# Reading a nanobody interface with an Hpt domain

The target is an Hpt domain-containing protein from Bacteroidota, and this sequence may be just one domain of it: MIVDLSYLRENTGNDPDVLRELAGIFISQVQELNQSMQESLKLRDWDQLARQAHKAKTTVAIMGLHGLAQKLKQLELDILSGKDEDLYAECVSAFLQTSQQAIDELHKLIPDLSLKNT

The starting binder is a nanobody (VHH): QVQLVESGGGLAKPGGSLRLSCVATGTLSIILSMGWYRQAPGKDRELVAEITRRGRTNYADSVKGRFTISRDDAKNAVYLQMSDLKSEDTAVYYCNIRLFLFDFDAFGPYDYWGQGTRVTVSS

The predicted pose of the binder on its target:
Amino acid sequence: MIVDLSYLRENTGNDPDVLRELAGIFISQVQELNQSMQESLKLRDWDQLARQAHKAKTTVAIMGLHGLAQKLKQLELDILSGKDEDLYAECVSAFLQTSQQAIDELHKLIPDLSLKNT
Amino acid sequence: QVQLVESGGGLAKPGGSLRLSCVATGTLSIILSMGWYRQAPGKDRELVAEITRRGRTNYADSVKGRFTISRDDAKNAVYLQMSDLKSEDTAVYYCNIRLFLFDFDAFGPYDYWGQGTRVTVSS
């Protein structure tokens, strides 16, 4: 499993209702970011992609996805300095694949999780 | 943006009672706990009472048995019923709310504070 709930459990008093709500928020944000990052990449809207990478970085770090968070941090920095444009699509693809795996794991880790309640 | 508005402070005699109220308004994410701290002149701010989202309470030893914390989730309010007041209870009382932010620029627990309400217990 790539998801690590230790941070959330420690900082929420291990409250199952809070954990369910936070997982729902995570899923909703990741799905929105997935859509918007692909659109920004298609339109070559680098200002938006950098902002989305910044938001995605903090979102995935809270679920223990530190490797992905570092990739997103590097993406944000590369965009801001105008470097390595040929790697942006690869990073967005990694975000998509890894965030979907995290969503699948959350459904197994948190009972009664519902996407509609997010 | 979160704003905390305290009320109910003032002057009391030893042995008297006061009830502090604090209402949280604005963009409230997930409330982890609400509580009261106090700061007497020349001293550090200290915990008085805290109530968690699940209703567990924590009190400073100096106020146990005399103060009672409660909350009203519908109003996002926290209350401190102070009884058997003593001169050493004289302080500025601050409302505290601990939020778990799930926001564009911020993730994790953050503390927010009111401006304070003064409580004076005159001997």

The site is mostly helical. It includes the target's hydrophobic L8, V18, L22, I25, F26 and I62, its polar Y7, N11, T12, Q29 and T58, and its charged D15, D17, E21 and K55. The nanobody meets it with I30 and L32 from CDR1, R53 and R54 from CDR2, and F100, F102, F104, F107 and P109 from CDR3. Numbering is sequential along each chain and follows no antibody scheme.

All structures and binding effects here are computed, not measured. Each design is built on and compared with the best one so far, called the template.

## 1. Position 105

The substitution is D to E at position 105 in CDR3, where the aspartate only grazes the target's H54. It is predicted to be harmless, and the template is unchanged.

E105 finds no lasting partner, although the binder's F104 picks up the target's Q29. Keeping the charge at such a peripheral position probably disturbs little.

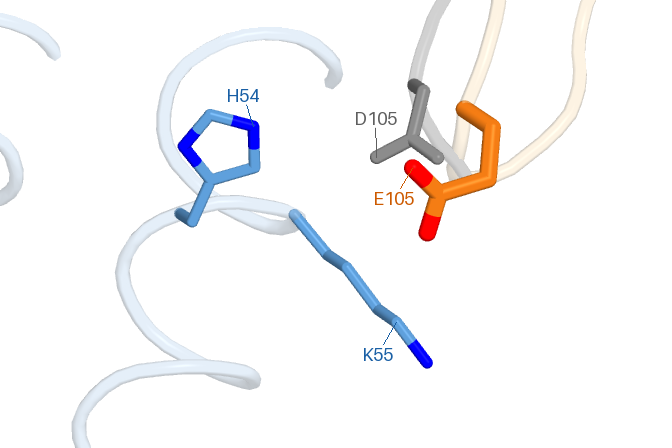
D to E at position 105 near the target's H54 and K55, with the old side chain gray, the new one orange and target residues blue. In every panel, a dashed line is a polar contact in that particular model; only those that persist from model to model count as bonds in the text.

## 2. Position 32

In CDR1, L32 rests against the target's T12. With L to F at position 32, predicted affinity falls, so leucine stays.

The variant cannot be placed reliably on the target, which leaves its contacts unknown. A rigid ring may fit poorly in the space that leucine occupies.

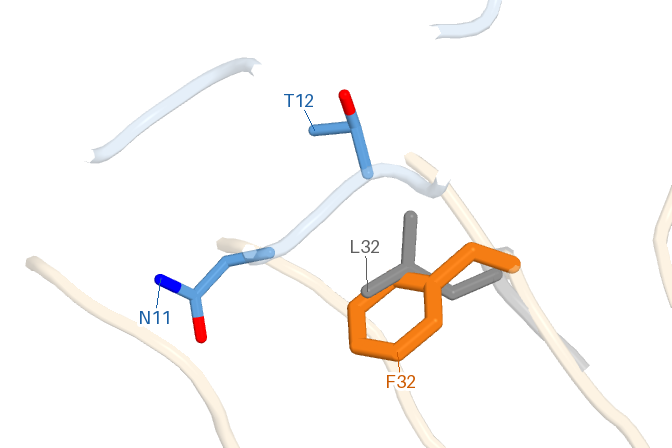
L to F at position 32 beside the target's N11 and T12, with the variant laid onto the template's pose.

## 3. Position 53

R53 in CDR2 lies against the target's V18 and forms a salt bridge with its E21. The change of R to L at position 53 is predicted to be harmful and is dropped.

No dependable binding geometry emerges. Leucine could offer V18 a hydrophobic surface but cannot pair with an acid, so the lost charge is a plausible cause.

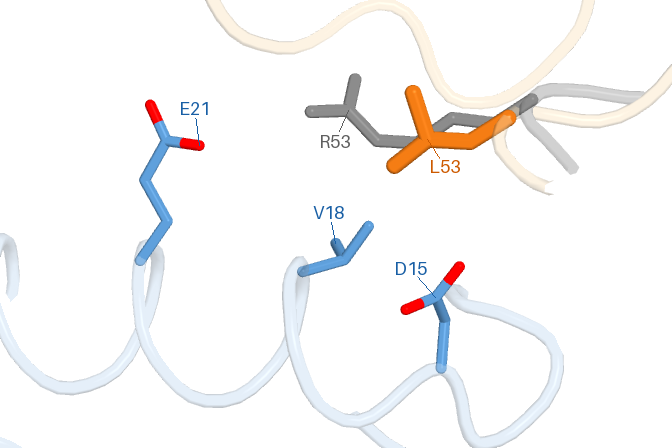
R to L at position 53, with the target's D15, V18 and E21.

## 4. Positions 54 and 107

This design combines R to W at position 54 with F to D at position 107. The binder's R54 touches the target's D15 and forms a salt bridge with it, while F107 covers the target's T58 and I62. The calculation disfavors the pair, and neither is kept.

The modelled complex is uncertain. Tryptophan gives up a charge pair, and aspartate brings charge to a largely nonpolar contact. Either could be responsible.

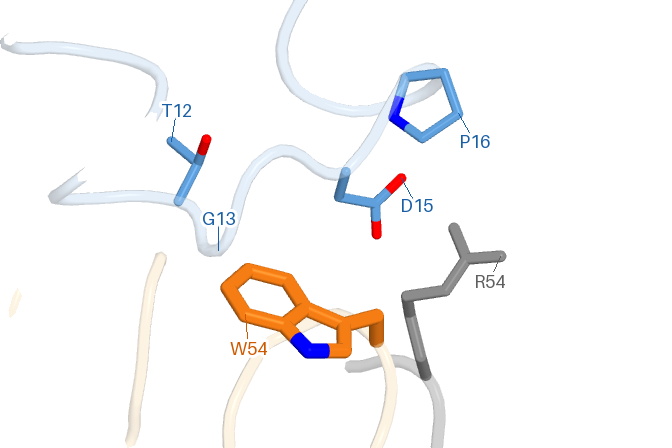
R to W at position 54, with the target's T12, G13, D15 and P16.

## 5. Positions 53 and 107

Here R to V at position 53 accompanies F to M at position 107. The arginine contacts the target's V18 and E21, and the phenylalanine its T58 and I62. Predicted affinity falls, and the template stands.

The variant has no trustworthy placement. Valine removes the charge just as leucine does in design 3, which may be explanation enough. Whether methionine alone could replace F107 remains open.

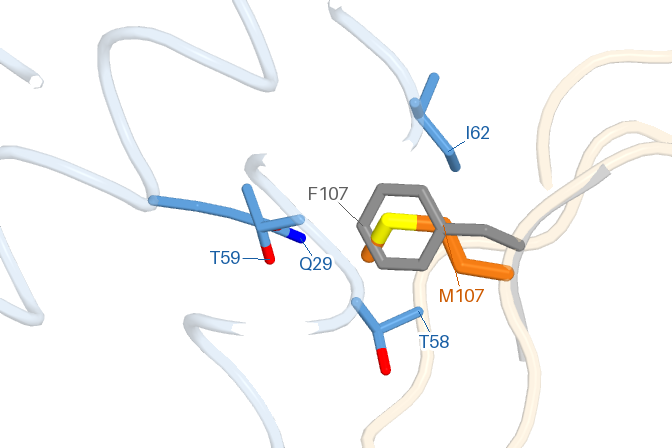
F to M at position 107, with the target's Q29, T58, T59 and I62.

## 6. Positions 100 and 102

The substitutions are F to Y at position 100 and F to P at position 102. F100 sits among the target's Y7, L8, N11, T12, L22 and I62, and F102 against its I25, F26, Q29 and I62. Together they are predicted to be damaging and are discarded.

The calculation settles on no clear arrangement. Tyrosine adds a hydroxyl in partly hydrophobic surroundings, while proline removes an aromatic ring and constrains the backbone. Their effects cannot be separated.

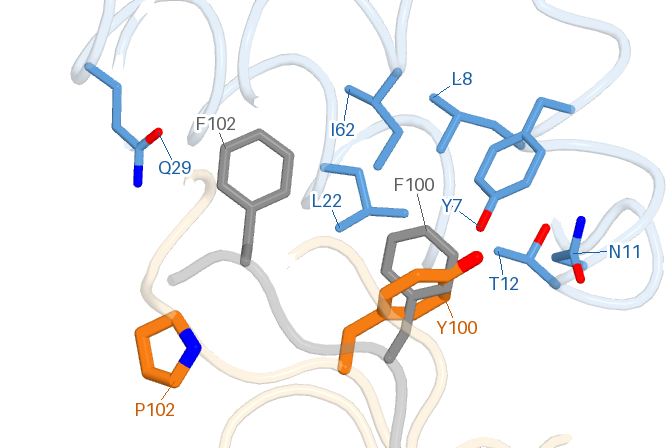
F to Y at position 100 and F to P at position 102, laid onto the template's pose, with the target's Y7, L8, N11, T12, L22, Q29 and I62.

## 7. Position 30

I30 in CDR1 nestles against the target's V18, E21, L22 and I25. Changing I to H at position 30 is predicted to be harmful, so isoleucine remains.

The new contacts cannot be read with confidence. This patch is mostly aliphatic, and a flat, polar imidazole probably matches it less well than a branched hydrocarbon.

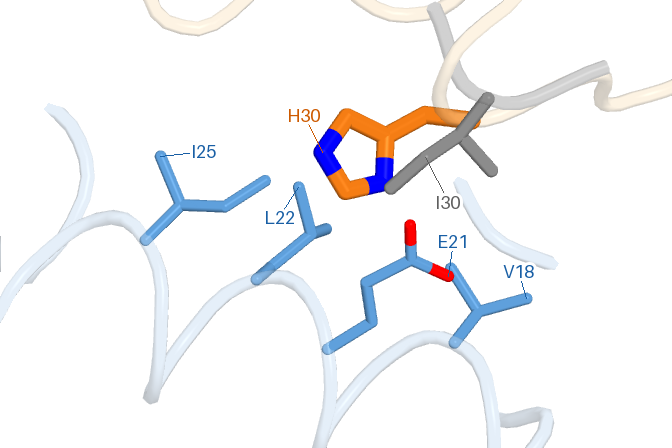
I to H at position 30, laid onto the template's pose, with the target's V18, E21, L22 and I25.

## 8. Positions 102 and 108

F to Y at position 102 comes with G to V at position 108. F102 meets the target's I25, F26, Q29 and I62, whereas G108 just brushes its Y7. The design is disfavored by the calculation and set aside.

Its position on the target is unresolved. Burying a hydroxyl may be costly, or valine may forbid a loop shape that glycine allows.

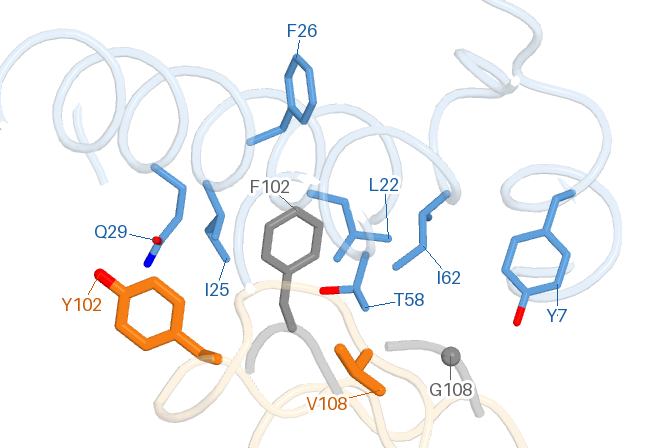
F to Y at position 102 and G to V at position 108, with the target's Y7, L22, I25, F26, Q29, T58 and I62.

## 9. Position 100

The substitution is F to M at position 100, whose ring contacts the target's Y7, L8, N11, T12, L22 and I62. It is predicted to be tolerated, with no clear gain, so the template keeps phenylalanine.

M100 retains only the target's N11 and L22. Elsewhere, the binder's F107 trades T58 for L8, its F104 gains Q29, and its L32 loses T12. A flexible hydrophobic side chain, with some repacking around it, apparently stands in for the ring.

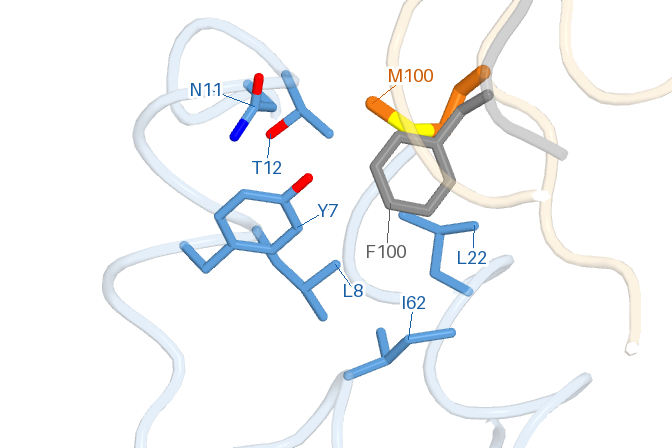
F to M at position 100, with the target's Y7, L8, N11, T12, L22 and I62.

## 10. Positions 100 and 102

This design pairs F to A at position 100 with F to Y at position 102. The original rings share the target's I62, with F100 also reaching toward L8 and L22 and F102 toward I25 and F26. Predicted affinity falls, and both phenylalanines stay.

No convincing complex is obtained. Alanine may leave a gap that methionine can partly fill. Y102 also appears in design 8, which makes it suspect, but neither design isolates it.

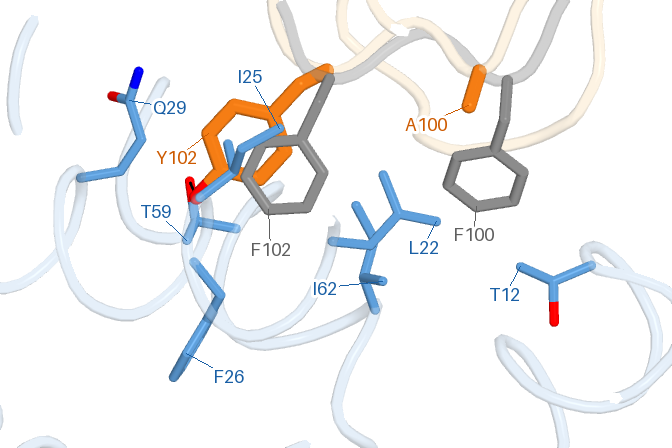
F to A at position 100 and F to Y at position 102, with the target's T12, L22, I25, F26, Q29, T59 and I62.

## 11. Positions 53 and 107

R to Y at position 53 is joined by F to K at position 107. These replace the side chains that contact the target's V18 and E21, and its T58 and I62, respectively. The combination is predicted to be damaging and is not carried forward.

The binding mode is again in doubt. Like leucine and valine, tyrosine cannot make the salt bridge, and lysine may be unwelcome beside the target's I62. The blame cannot be divided.

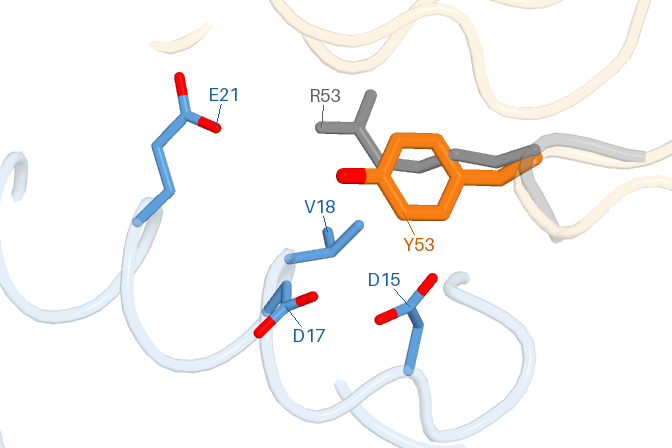
R to Y at position 53, laid onto the template's pose, with the target's D15, D17, V18 and E21.

## 12. Position 104

F104 in CDR3 leans on the target's K55. The change of F to Y at position 104 is predicted to be advantageous, and this design becomes the template.

Y104 keeps K55 and adds the target's Q29. Polar neighbors plausibly suit a ring bearing a hydroxyl, although no hydrogen bond from that group is identified. F104 also reaches Q29 in designs 1 and 9 without a predicted benefit, so that contact alone does not explain the gain.

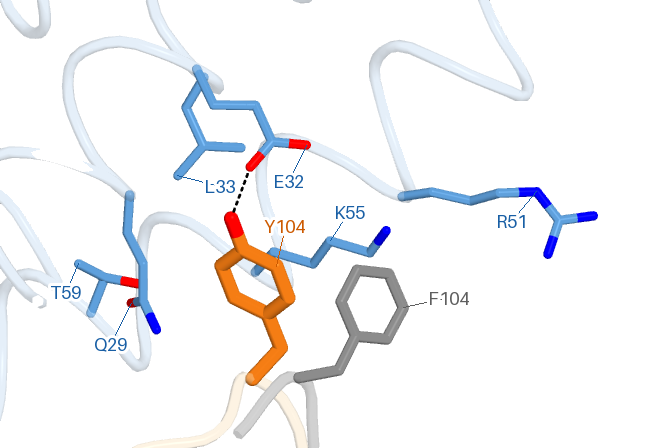
F to Y at position 104, with the target's Q29, E32, L33, R51, K55 and T59.

## 13. Position 102

In the new template, F102 is surrounded by the target's L22, I25, F26, T59 and I62. With F to L at position 102, predicted affinity falls steeply, and the substitution is rejected.

The variant has no well-defined fit to the target. Because leucine is also hydrophobic, the likely problem is the loss of the ring's size and flat shape.

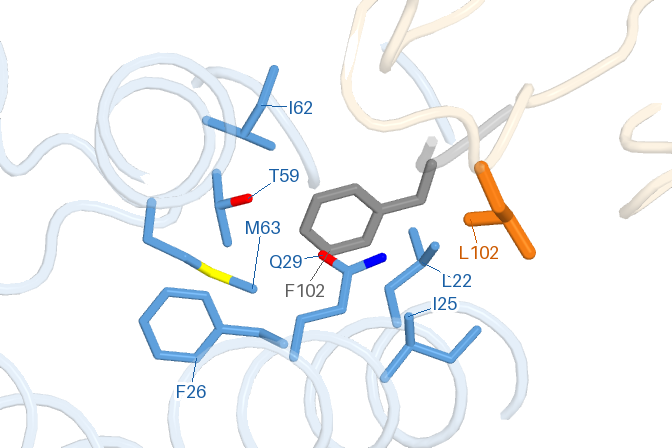
F to L at position 102, with the target's L22, I25, F26, Q29, T59, I62 and M63.

## 14. Positions 54 and 101

This design makes R to K at position 54 and L to I at position 101. In the template, R54 lies against the target's D15 and forms salt bridges with D15 and D17, while L101 has no persistent target contact. The calculation strongly favors the pair, and both enter the template.

K54 keeps the salt bridges without the packing against D15, and I101 likewise stays off the target. The binder's F102 gains the target's Q29, and its Y104 gains L33. Lysine may suit the acidic patch better, or the β-branched isoleucine may steady CDR3. Neither is tested alone, and the contacts do not fully explain so large a change.

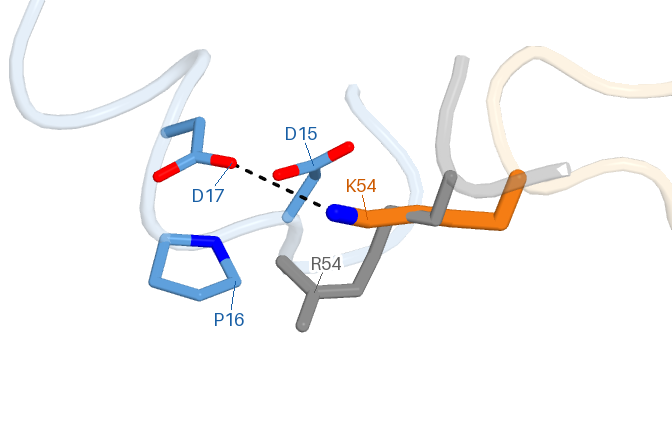
R to K at position 54, with the target's D15, P16 and D17.

## 15. Position 102

F102 now contacts the target's L22, I25, F26, Q29, T59 and I62. Changing F to I at position 102 is predicted to be very harmful, so the template is retained.

The complex cannot be modelled with confidence. The result echoes leucine in design 13 and suggests that a smaller, branched side chain cannot fill this pocket.

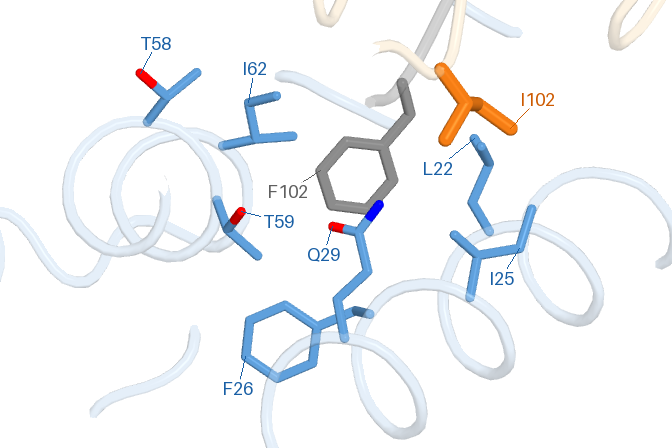
F to I at position 102, with the target's L22, I25, F26, Q29, T58, T59 and I62.

## What this target wants

The best design overall is design 14, which carries R to K at position 54, L to I at position 101 and F to Y at position 104: QVQLVESGGGLAKPGGSLRLSCVATGTLSIILSMGWYRQAPGKDRELVAEITRKGRTNYADSVKGRFTISRDDAKNAVYLQMSDLKSEDTAVYYCNIRLFIFDYDAFGPYDYWGQGTRVTVSS

The calculation favors it by a wide margin over the start, though its modelled interface is only moderately certain.

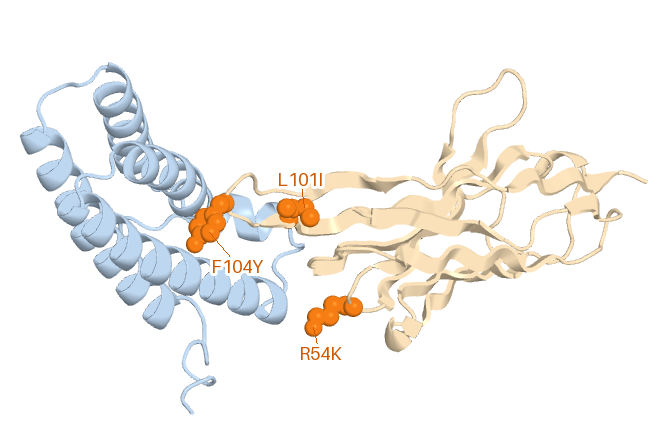
The whole final complex, with the target pale blue, the binder pale orange and the side chains that differ from the start as orange spheres.

The predictions favor a hydrophobic center supplied by CDR3. The clearest preference is for phenylalanine at binder position 102, against the target's L22, I25, F26 and I62. Position 100 suits a sizeable hydrophobic residue, with methionine tolerated in place of phenylalanine. The binder's F107 covers the target's Y7, T58, A61 and I62, but it is never changed alone, so the case for it is less firm.

Around that center, the predictions favor tyrosine at binder position 104, which meets the target's Q29, L33 and K55 and makes a backbone hydrogen bond to T58. In CDR1 they favor the aliphatic I30 and L32. In CDR2 they favor positive charge: R53 pairs with the target's D15 in the final model, rather than E21, and K54 pairs with D15 and D17. The support for K54 is shared with I101.

The changes to avoid, by these calculations, are leucine or isoleucine at binder position 102, loss of charge at 53, histidine at 30 and phenylalanine at 32.